Substitutions in a minibinder against a Paenibacillus maturase-domain protein

The target was a group II intron maturase-specific domain-containing protein from Paenibacillus, possibly just one domain of it: MSLPREKVKKQSKMNIYAYPKDKSIQSFMDTIRTRTHRRIPLTVFELIDSINPVIRGWGNYFRKAHVRKLFNRLQRWIIRRIWSHRFKRWRNTGWKKLPESILYSKYKLVNLLSLIPDLNLWTAPRG

The starting design was a 92-residue minibinder: EEEEEEEDDAERRRLRRAMRRTMRALRRAGGSPEALEAFQNDFERFLSRNPFGRRFLRRFRSLPLDYPDDFEDAYEDFLDAIEDFLILYSPR

Backbone model:
Amino acid sequence: MSLPREKVKKQSKMNIYAYPKDKSIQSFMDTIRTRTHRRIPLTVFELIDSINPVIRGWGNYFRKAHVRKLFNRLQRWIIRRIWSHRFKRWRNTGWKKLPESILYSKYKLVNLLSLIPDLNLWTAPRG
Amino acid sequence: EEEEEEEDDAERRRLRRAMRRTMRALRRAGGSPEALEAFQNDFERFLSRNPFGRRFLRRFRSLPLDYPDDFEDAYEDFLDAIEDFLILYSPR
Repeated sequence: MSLPREKVKKQSKMNIYAYPKDKSIQSFMDTIRTRTHRRIPLTVFELIDSINPVIRGWGNYFRKAHVRKLFNRLQRWIIRRIWSHRFKRWRNTGWKKLPESILYSKYKLVNLLSLIPDLNLWTAPRG
Repeated sequence: EEEEEEEDDAERRRLRRAMRRTMRALRRAGGSPEALEAFQNDFERFLSRNPFGRRFLRRFRSLPLDYPDDFEDAYEDFLDAIEDFLILYSPR
């Protein structure tokens, strides 16, 4: 008998899966940017080890919101940050020398998209 | 309130398309120091002209854009700032 506290009549049920606010996205990106700056003297393994906890923590917090498009954009940006650090050039994407598949398989980069639960757990169309 | 959010979303889509055209033009121009400076000035003027742009302008000025001796690094930092804008103001 402890489920709903009195009655949520102040408003309809709050959306417990709130989309990240702009400041939260900005803070996440700033943290990744700082840890992937071109002058940081880390190997690719060390670089990815330093950002994986940030990616996992922030991603897990928001993974139940409607975030698939956002997480895809952020993941592609993270990969570009890694290439920028390794090859010192944003325009040189590094896709030939350090493809995404190697980042995931060898270097164990966390993929934000992998944190999103199955579609049948949120109001996806298949439902 | 819902009408305001729908208008904001439409303006975000317009800005996103404009920014993509701008990024394409910058890459085509080759990224000389003079072209980069001119584009930075145009980009700030672009941001200052509309409500979404003005909200991002403060963020843009606060980004840690390094201007090292190497032009290539300055160019790459500016492209990253444009990506920041595209991520934050893209439609959900």

The site on the target was strongly basic. Its helices presented Arg33, Arg73 and Arg81 around the nonpolar Ile25, Met29, Leu74 and Trp77, with Asp22 and Asp30 supplying some negative charge. One loop contributed His37, Arg38 and Arg39, and another Arg89, Trp90 and Arg91. The binder met this surface mainly with its acidic fourth helix and the loops at either end. All structures and binding outcomes described here came from prediction, and none was measured.

1. The first variant carried E72A, in the binder's fourth helix, where Glu72 only grazed the target's Arg89. It ranked far lower than the starting design, which remained the current lead. No reliable complex emerged. So faint a contact hardly explained the drop, although losing a negative charge near the target's arginines may have mattered.

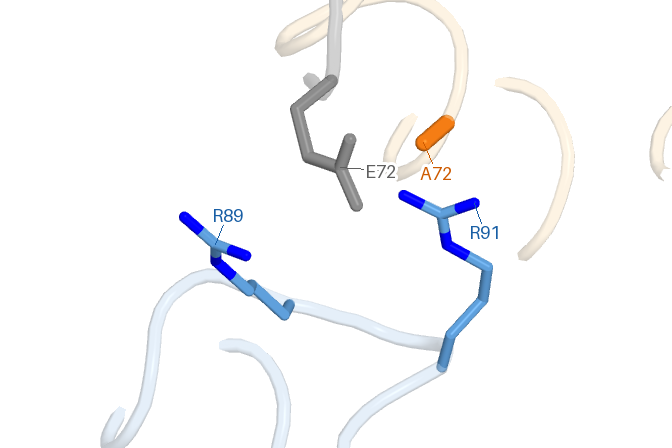
E72A laid onto the earlier design's pose near target Arg89 and Arg91, with the old side chain gray, the new one orange and target residues blue. These views use one predicted model apiece and draw its polar contacts as dashes; the description keeps to bonds found in a majority of the models.

2. In A18I/E76D/S90E, the binder's Ala18, in the first helix, had no lasting target contact. Glu76, in the fourth, lay against the target's Arg89 and Trp90 and hydrogen-bonded to the Trp90 backbone, while Ser90, in the tail, rested on the target's Arg73. The combination ranked lower and was dropped. Its placement on the target was uncertain, and the loss could not be assigned to any one substitution.

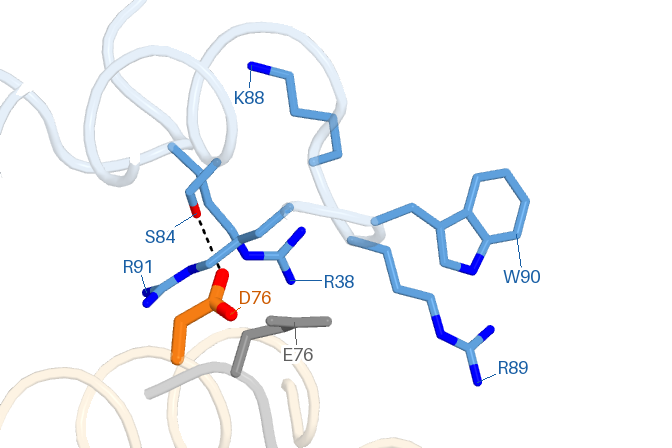
E76D with target Arg38, Ser84, Lys88, Arg89, Trp90 and Arg91.

3. Y75S/L79A shrank two side chains a turn apart on the fourth helix: Tyr75, which leaned on the target's Arg91, and Leu79, which met its Trp90. The pair was expected to hurt binding badly, and the starting design stayed. There was no trustworthy pose to inspect. Serine and alanine probably offered too little surface to this target loop, though their effects were not separated.

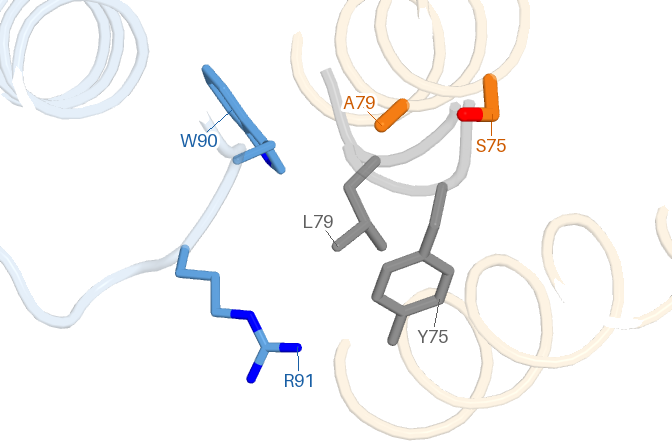
Y75S/L79A beside target Trp90 and Arg91.

4. Y75F/E76D removed the hydroxyl from the binder ring that touched the target's Arg91 and shortened the acid that bonded to its Trp90 backbone. Conservative as both were, the variant ranked far below the current lead and could not be docked with confidence. Either substitution, or the two together, might have upset the fit against this loop.

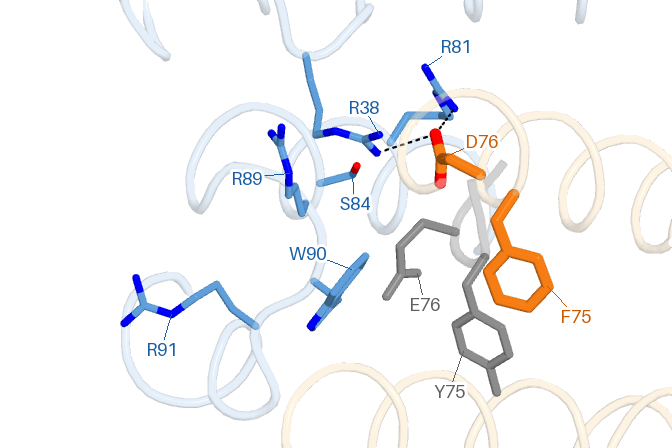
Y75F/E76D with target Arg38, Arg81, Ser84, Arg89, Trp90 and Arg91.

5. L88V lay near the end of the fourth helix, where Leu88 contacted the target's Asp22, Ile25 and Gln26. This variant ranked higher and became the current lead. Val88 kept Asp22 and Ile25 but no longer reached Gln26, and farther along the helix the binder's Glu76 gained a hydrogen bond to the target's Ser84. A smaller hydrophobic side chain may have let the helix settle more comfortably.

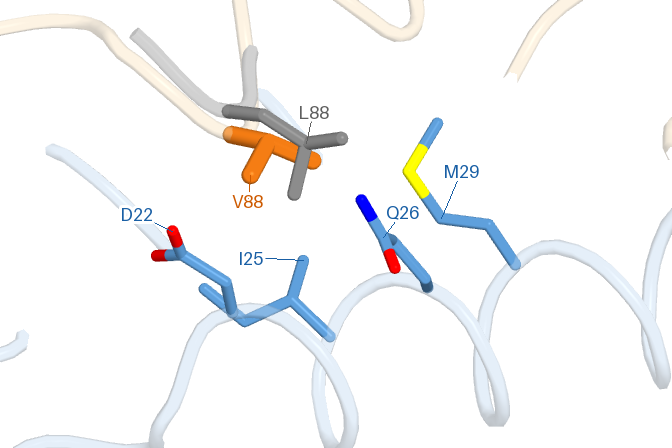
L88V against target Asp22, Ile25, Gln26 and Met29.

6. E76D was then made alone. In the current lead, the binder's Glu76 touched the target's Arg89 and Trp90, formed a salt bridge with Arg38, and hydrogen-bonded to Ser84 and the Trp90 backbone. The ranking was essentially unchanged, so the substitution was not kept. Asp76 still held Trp90 but traded Arg38 and Ser84 for salt bridges to Arg89 and Arg91. The binder's Asp73 also picked up the target's Arg89, while Glu83 lost the target's Arg80. With so many arginines within reach, the exchanges apparently balanced out.

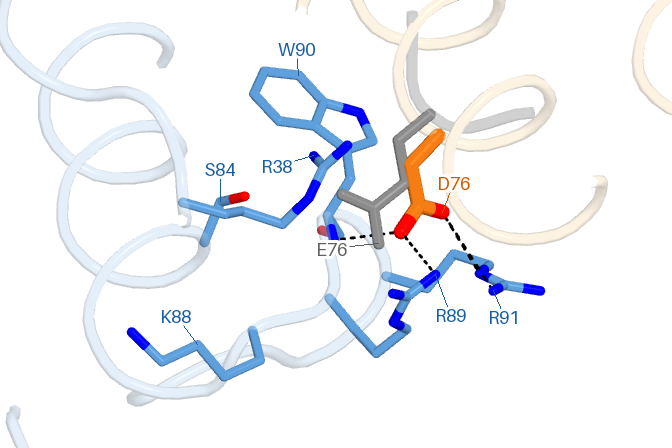
E76D among target Arg38, Ser84, Lys88, Arg89, Trp90 and Arg91.

7. D73E lengthened an acid early in the fourth helix that formed salt bridges with the target's Arg38 and Arg39. A large fall in rank followed, and the lead stood. The binder shifted on the target, leaving Glu73 only brushing His37 and Arg38. The binder's Pro64 also came off the target's Arg33, and Glu76 off Arg89. In this background, the extra methylene seemed hard to accommodate.

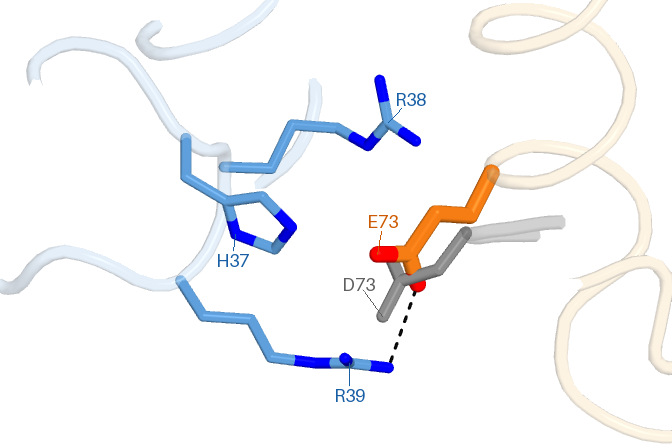
D73E near target His37, Arg38 and Arg39.

8. T22L/F60Y/D73E combined that same substitution with changes at the binder's Thr22, in the first helix, and Phe60, in the third, neither of which steadily touched the target. This time the variant ranked higher, and all three were carried forward. Glu73 lay along the target's Arg38 and paired with Arg39, while Leu22 and Tyr60 stayed out of the interface. Since D73E alone had done badly, one or both of its companions presumably adjusted the binder's own packing to suit it, but the contacts did not show how.

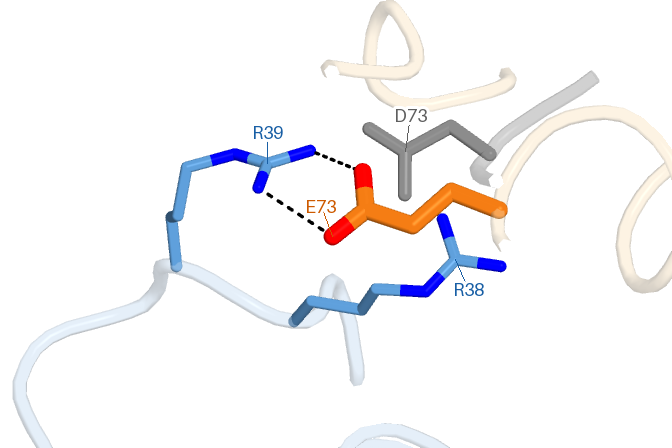
D73E with target Arg38 and Arg39.

9. G31P changed a glycine in the loop after the binder's first helix, which had no consistent contact with the target. It was expected to help, and it joined the current lead. Pro31 made no steady contact either, so the interface offered no explanation. Proline restricts the backbone and may have stiffened the loop.

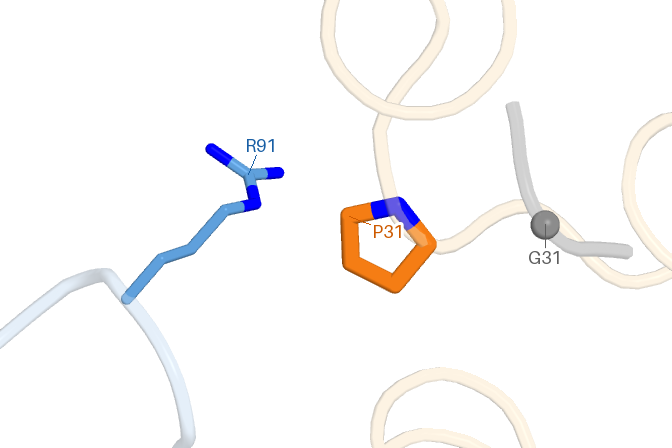
G31P shown with target Arg91.

10. D69V/I87M altered two different kinds of contact. Asp69, in the loop before the binder's fourth helix, formed a salt bridge with the target's Arg39, and Ile87, late in that helix, nestled among the target's Met29, Arg73, Leu74 and Trp77. The variant ranked much lower, gave no dependable pose and was discarded. Valine could not pair with an arginine, and flexible methionine may have filled the nonpolar patch less well than branched isoleucine. Either could have been responsible.

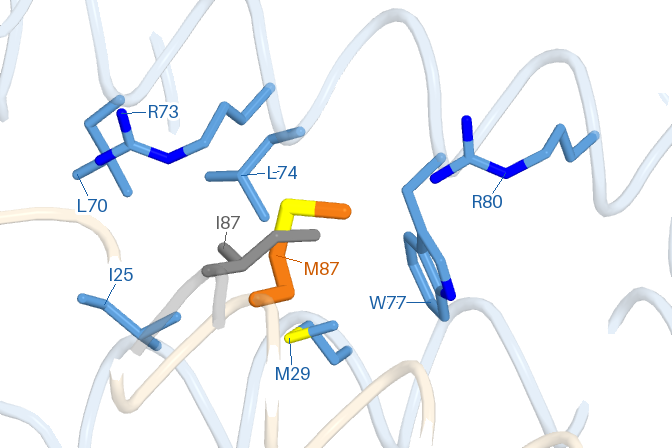
I87M with target Ile25, Met29, Leu70, Arg73, Leu74, Trp77 and Arg80.

11. D84T neutralized a fourth-helix acid that touched the target's Met29 and formed a salt bridge with Arg33, but also sat close to the like charge of Asp30. It ranked lower than the current lead. Thr84 retained Met29 and made just a hydrogen bond to Arg33. The binder's Pro64 lost the target's Asp30 and Arg33, and Asp69 lost Arg39. The salt bridge was probably worth more than relief from the nearby repulsion.

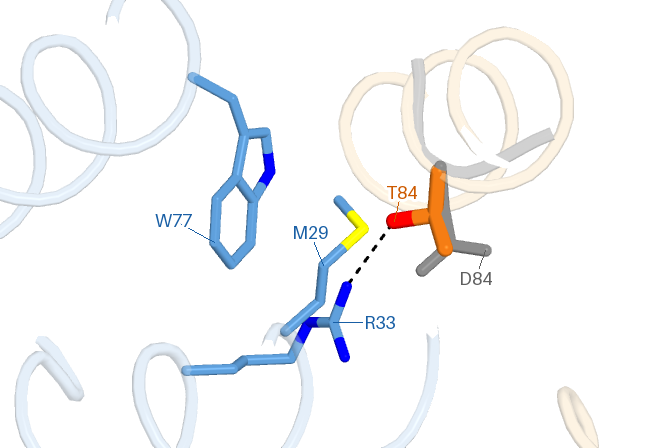
D84T beside target Met29, Arg33 and Trp77.

12. D69E/E76D lengthened the binder acid paired with the target's Arg39 and shortened the one lying against its Arg89 and Trp90. Together they ranked higher, giving a new current lead. Glu69 kept its salt bridge and also packed along Arg39. Asp76 preserved the contacts of the glutamate and added a salt bridge to Arg91, and the binder's Glu72 now lay on Arg89 and paired with Arg91 too. Both basic loops thus looked better engaged. E76D alone had been neutral in an earlier background, but neither substitution was isolated in this one.

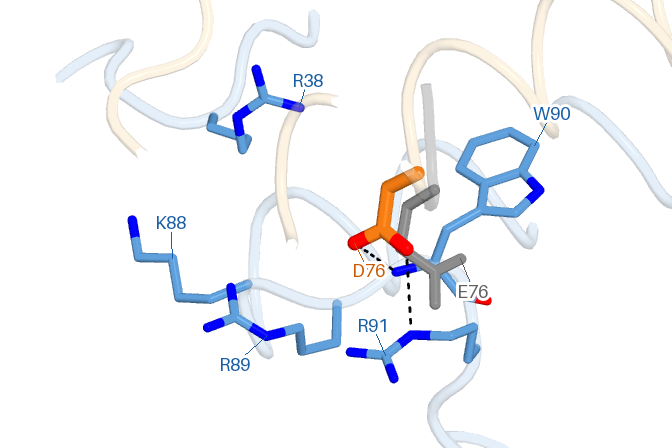
E76D with target Arg38, Lys88, Arg89, Trp90 and Arg91.

13. L63I/Y75F involved Leu63, a binder loop residue in marginal contact with the target's Asp30 and Arg33, and Tyr75, still resting on the target's Arg91. The substitutions were expected to hurt considerably and were not kept. Ile63 settled against Arg33, and Phe75 met Trp90 instead of Arg91. The binder's Arg55 gained a salt bridge to the target's Asp22, but Glu69 let go of Arg39 and Asp80 no longer touched Trp90. Every variant lacking Tyr75 had fared very poorly, suggesting a role for its hydroxyl, although each carried a second substitution.

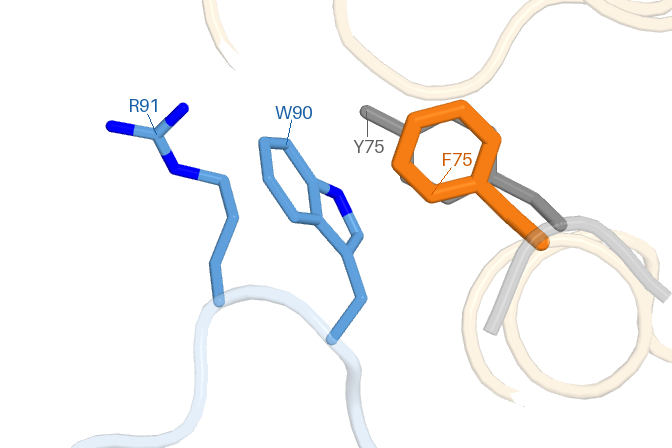
Y75F next to target Trp90 and Arg91.

14. S90P put a proline in the binder's tail, where Ser90 contacted the target's Arg73. The variant ranked lower, leaving the lead as it was. Pro90 scarcely reached Arg73, and the binder's Pro91 lost its backbone hydrogen bond to that arginine. The binder's Arg92 also left the target's Tyr19, and Asp76 lost Arg91. Consecutive prolines probably held the tail in a less suitable shape.

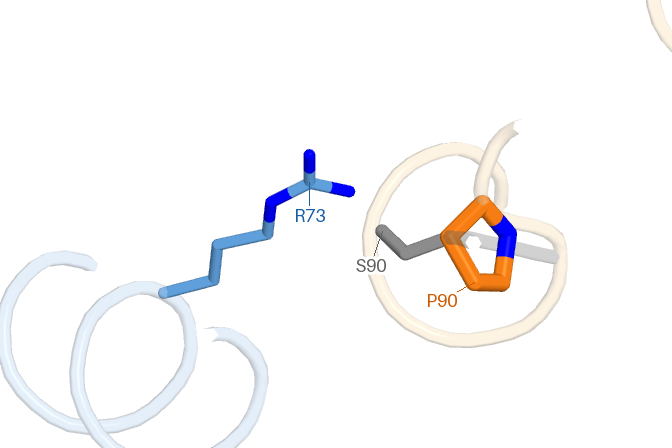
S90P beside target Arg73.

15. D84T/Y89F/S90E changed the binder's Asp84, partner of the target's Arg33, along with Tyr89, which just skimmed the target's Asp22, and Ser90, on the target's Arg73. It ranked far lower and was set aside. Thr84 again made a hydrogen bond in place of the salt bridge, and Phe89 remained peripheral. Glu90 did pair with Arg73, and the binder's Tyr60 reached Arg33 as Arg59 moved away from it, but Pro64 again lost Asp30 and Arg33. D84T likely accounted for part of the drop, and the new salt bridge was not enough to rescue the combination.

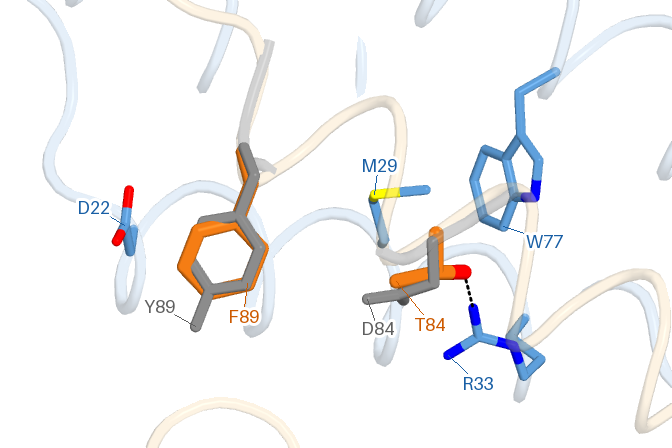
D84T/Y89F with target Asp22, Met29, Arg33 and Trp77.

16. D66E/D84T/Y89F repeated two of those substitutions and lengthened Asp66. This binder loop residue lay against the target's His37, made a backbone hydrogen bond with Arg38 and formed a salt bridge with Arg39. Here, too, the variant fell far below the current lead. Glu66 held no steady target contact, while Thr84, Phe89 and Pro64 behaved as in the previous variant. The loop may have needed the shorter aspartate, though D66E was not tested alone.

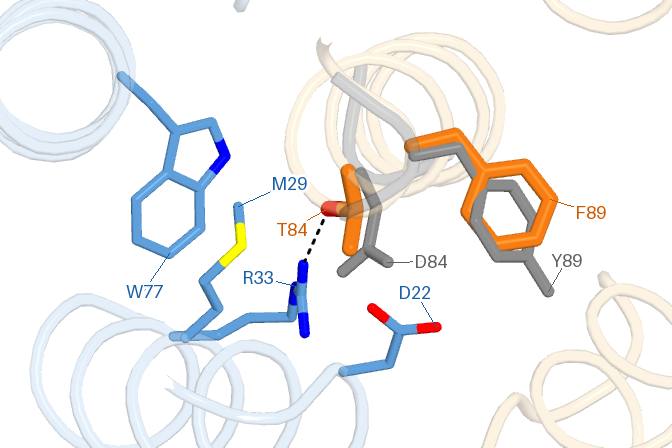
D84T/Y89F near target Asp22, Met29, Arg33 and Trp77.

17. E72D/S90Y shortened the binder's Glu72, by now bridging the target's Arg89 and Arg91, and put an aromatic ring in place of Ser90, against the target's Arg73. The pair was expected to hurt and was not adopted. Asp72 reached only Arg89, and Tyr90 made little contact with Arg73. The binder's Tyr75 moved from Arg91 to Trp90, Asp76 lost Arg91, and Asp80 lost Trp90. A weakened hold on Arg91 was a plausible cause, but the tyrosine in the tail may have contributed.

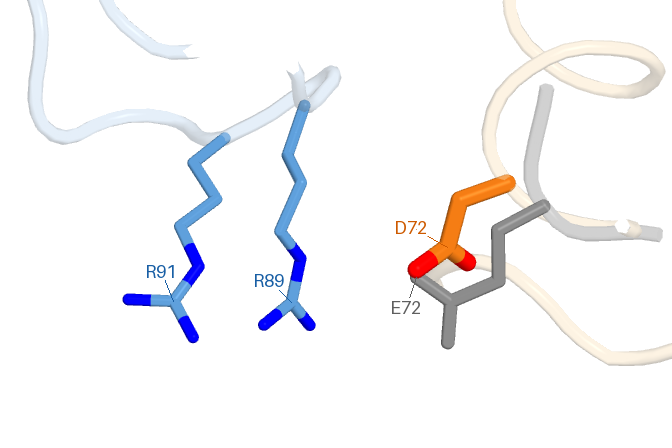
E72D with target Arg89 and Arg91.

The best design was variant 12, which carried T22L/G31P/F60Y/D69E/D73E/E76D/L88V and ranked far higher than the start, with a confidently predicted interface: EEEEEEEDDAERRRLRRAMRRLMRALRRAGPSPEALEAFQNDFERFLSRNPFGRRFLRRYRSLPLDYPEDFEEAYDDFLDAIEDFLIVYSPR

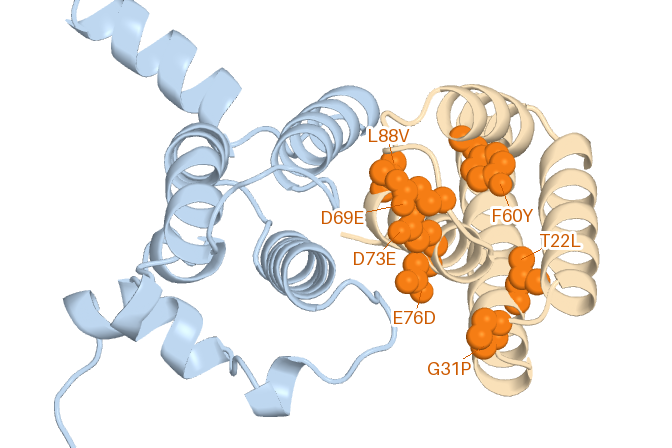
The whole final complex, with the target pale blue, the binder pale orange and side chains that differ from the start as orange spheres.

Overall, the predictions favored an acidic helix and loop matched to the target's arginines. The binder's Asp66, Glu69, Glu73 and Asp77 served the target's Arg38 and Arg39; Glu72 and Asp76 served Arg89 and Arg91; and Asp80 and Asp84 served Arg33, with Asp80 also reaching Arg81 and Trp77. Length appeared to matter alongside charge, and to depend on context: glutamate at binder position 73 was favored only with Leu22 and Tyr60, which, like the helpful Pro31, lay outside the interface.

Between the charges, the favored design placed Tyr75 on the target's Arg91, Leu79 on Trp90, Ile87 in the patch around Met29, Leu74 and Trp77, and a compact Val88 against Ile25. Serine at binder position 90 outranked every variant with a replacement there. The clearest things to avoid were removing the charge at binder position 72 or 84 and placing proline at 90. Replacing Asp66, Tyr75, Leu79 or Ile87, or neutralizing position 69, was also predicted to be unfavorable, though that evidence came only from combined substitutions.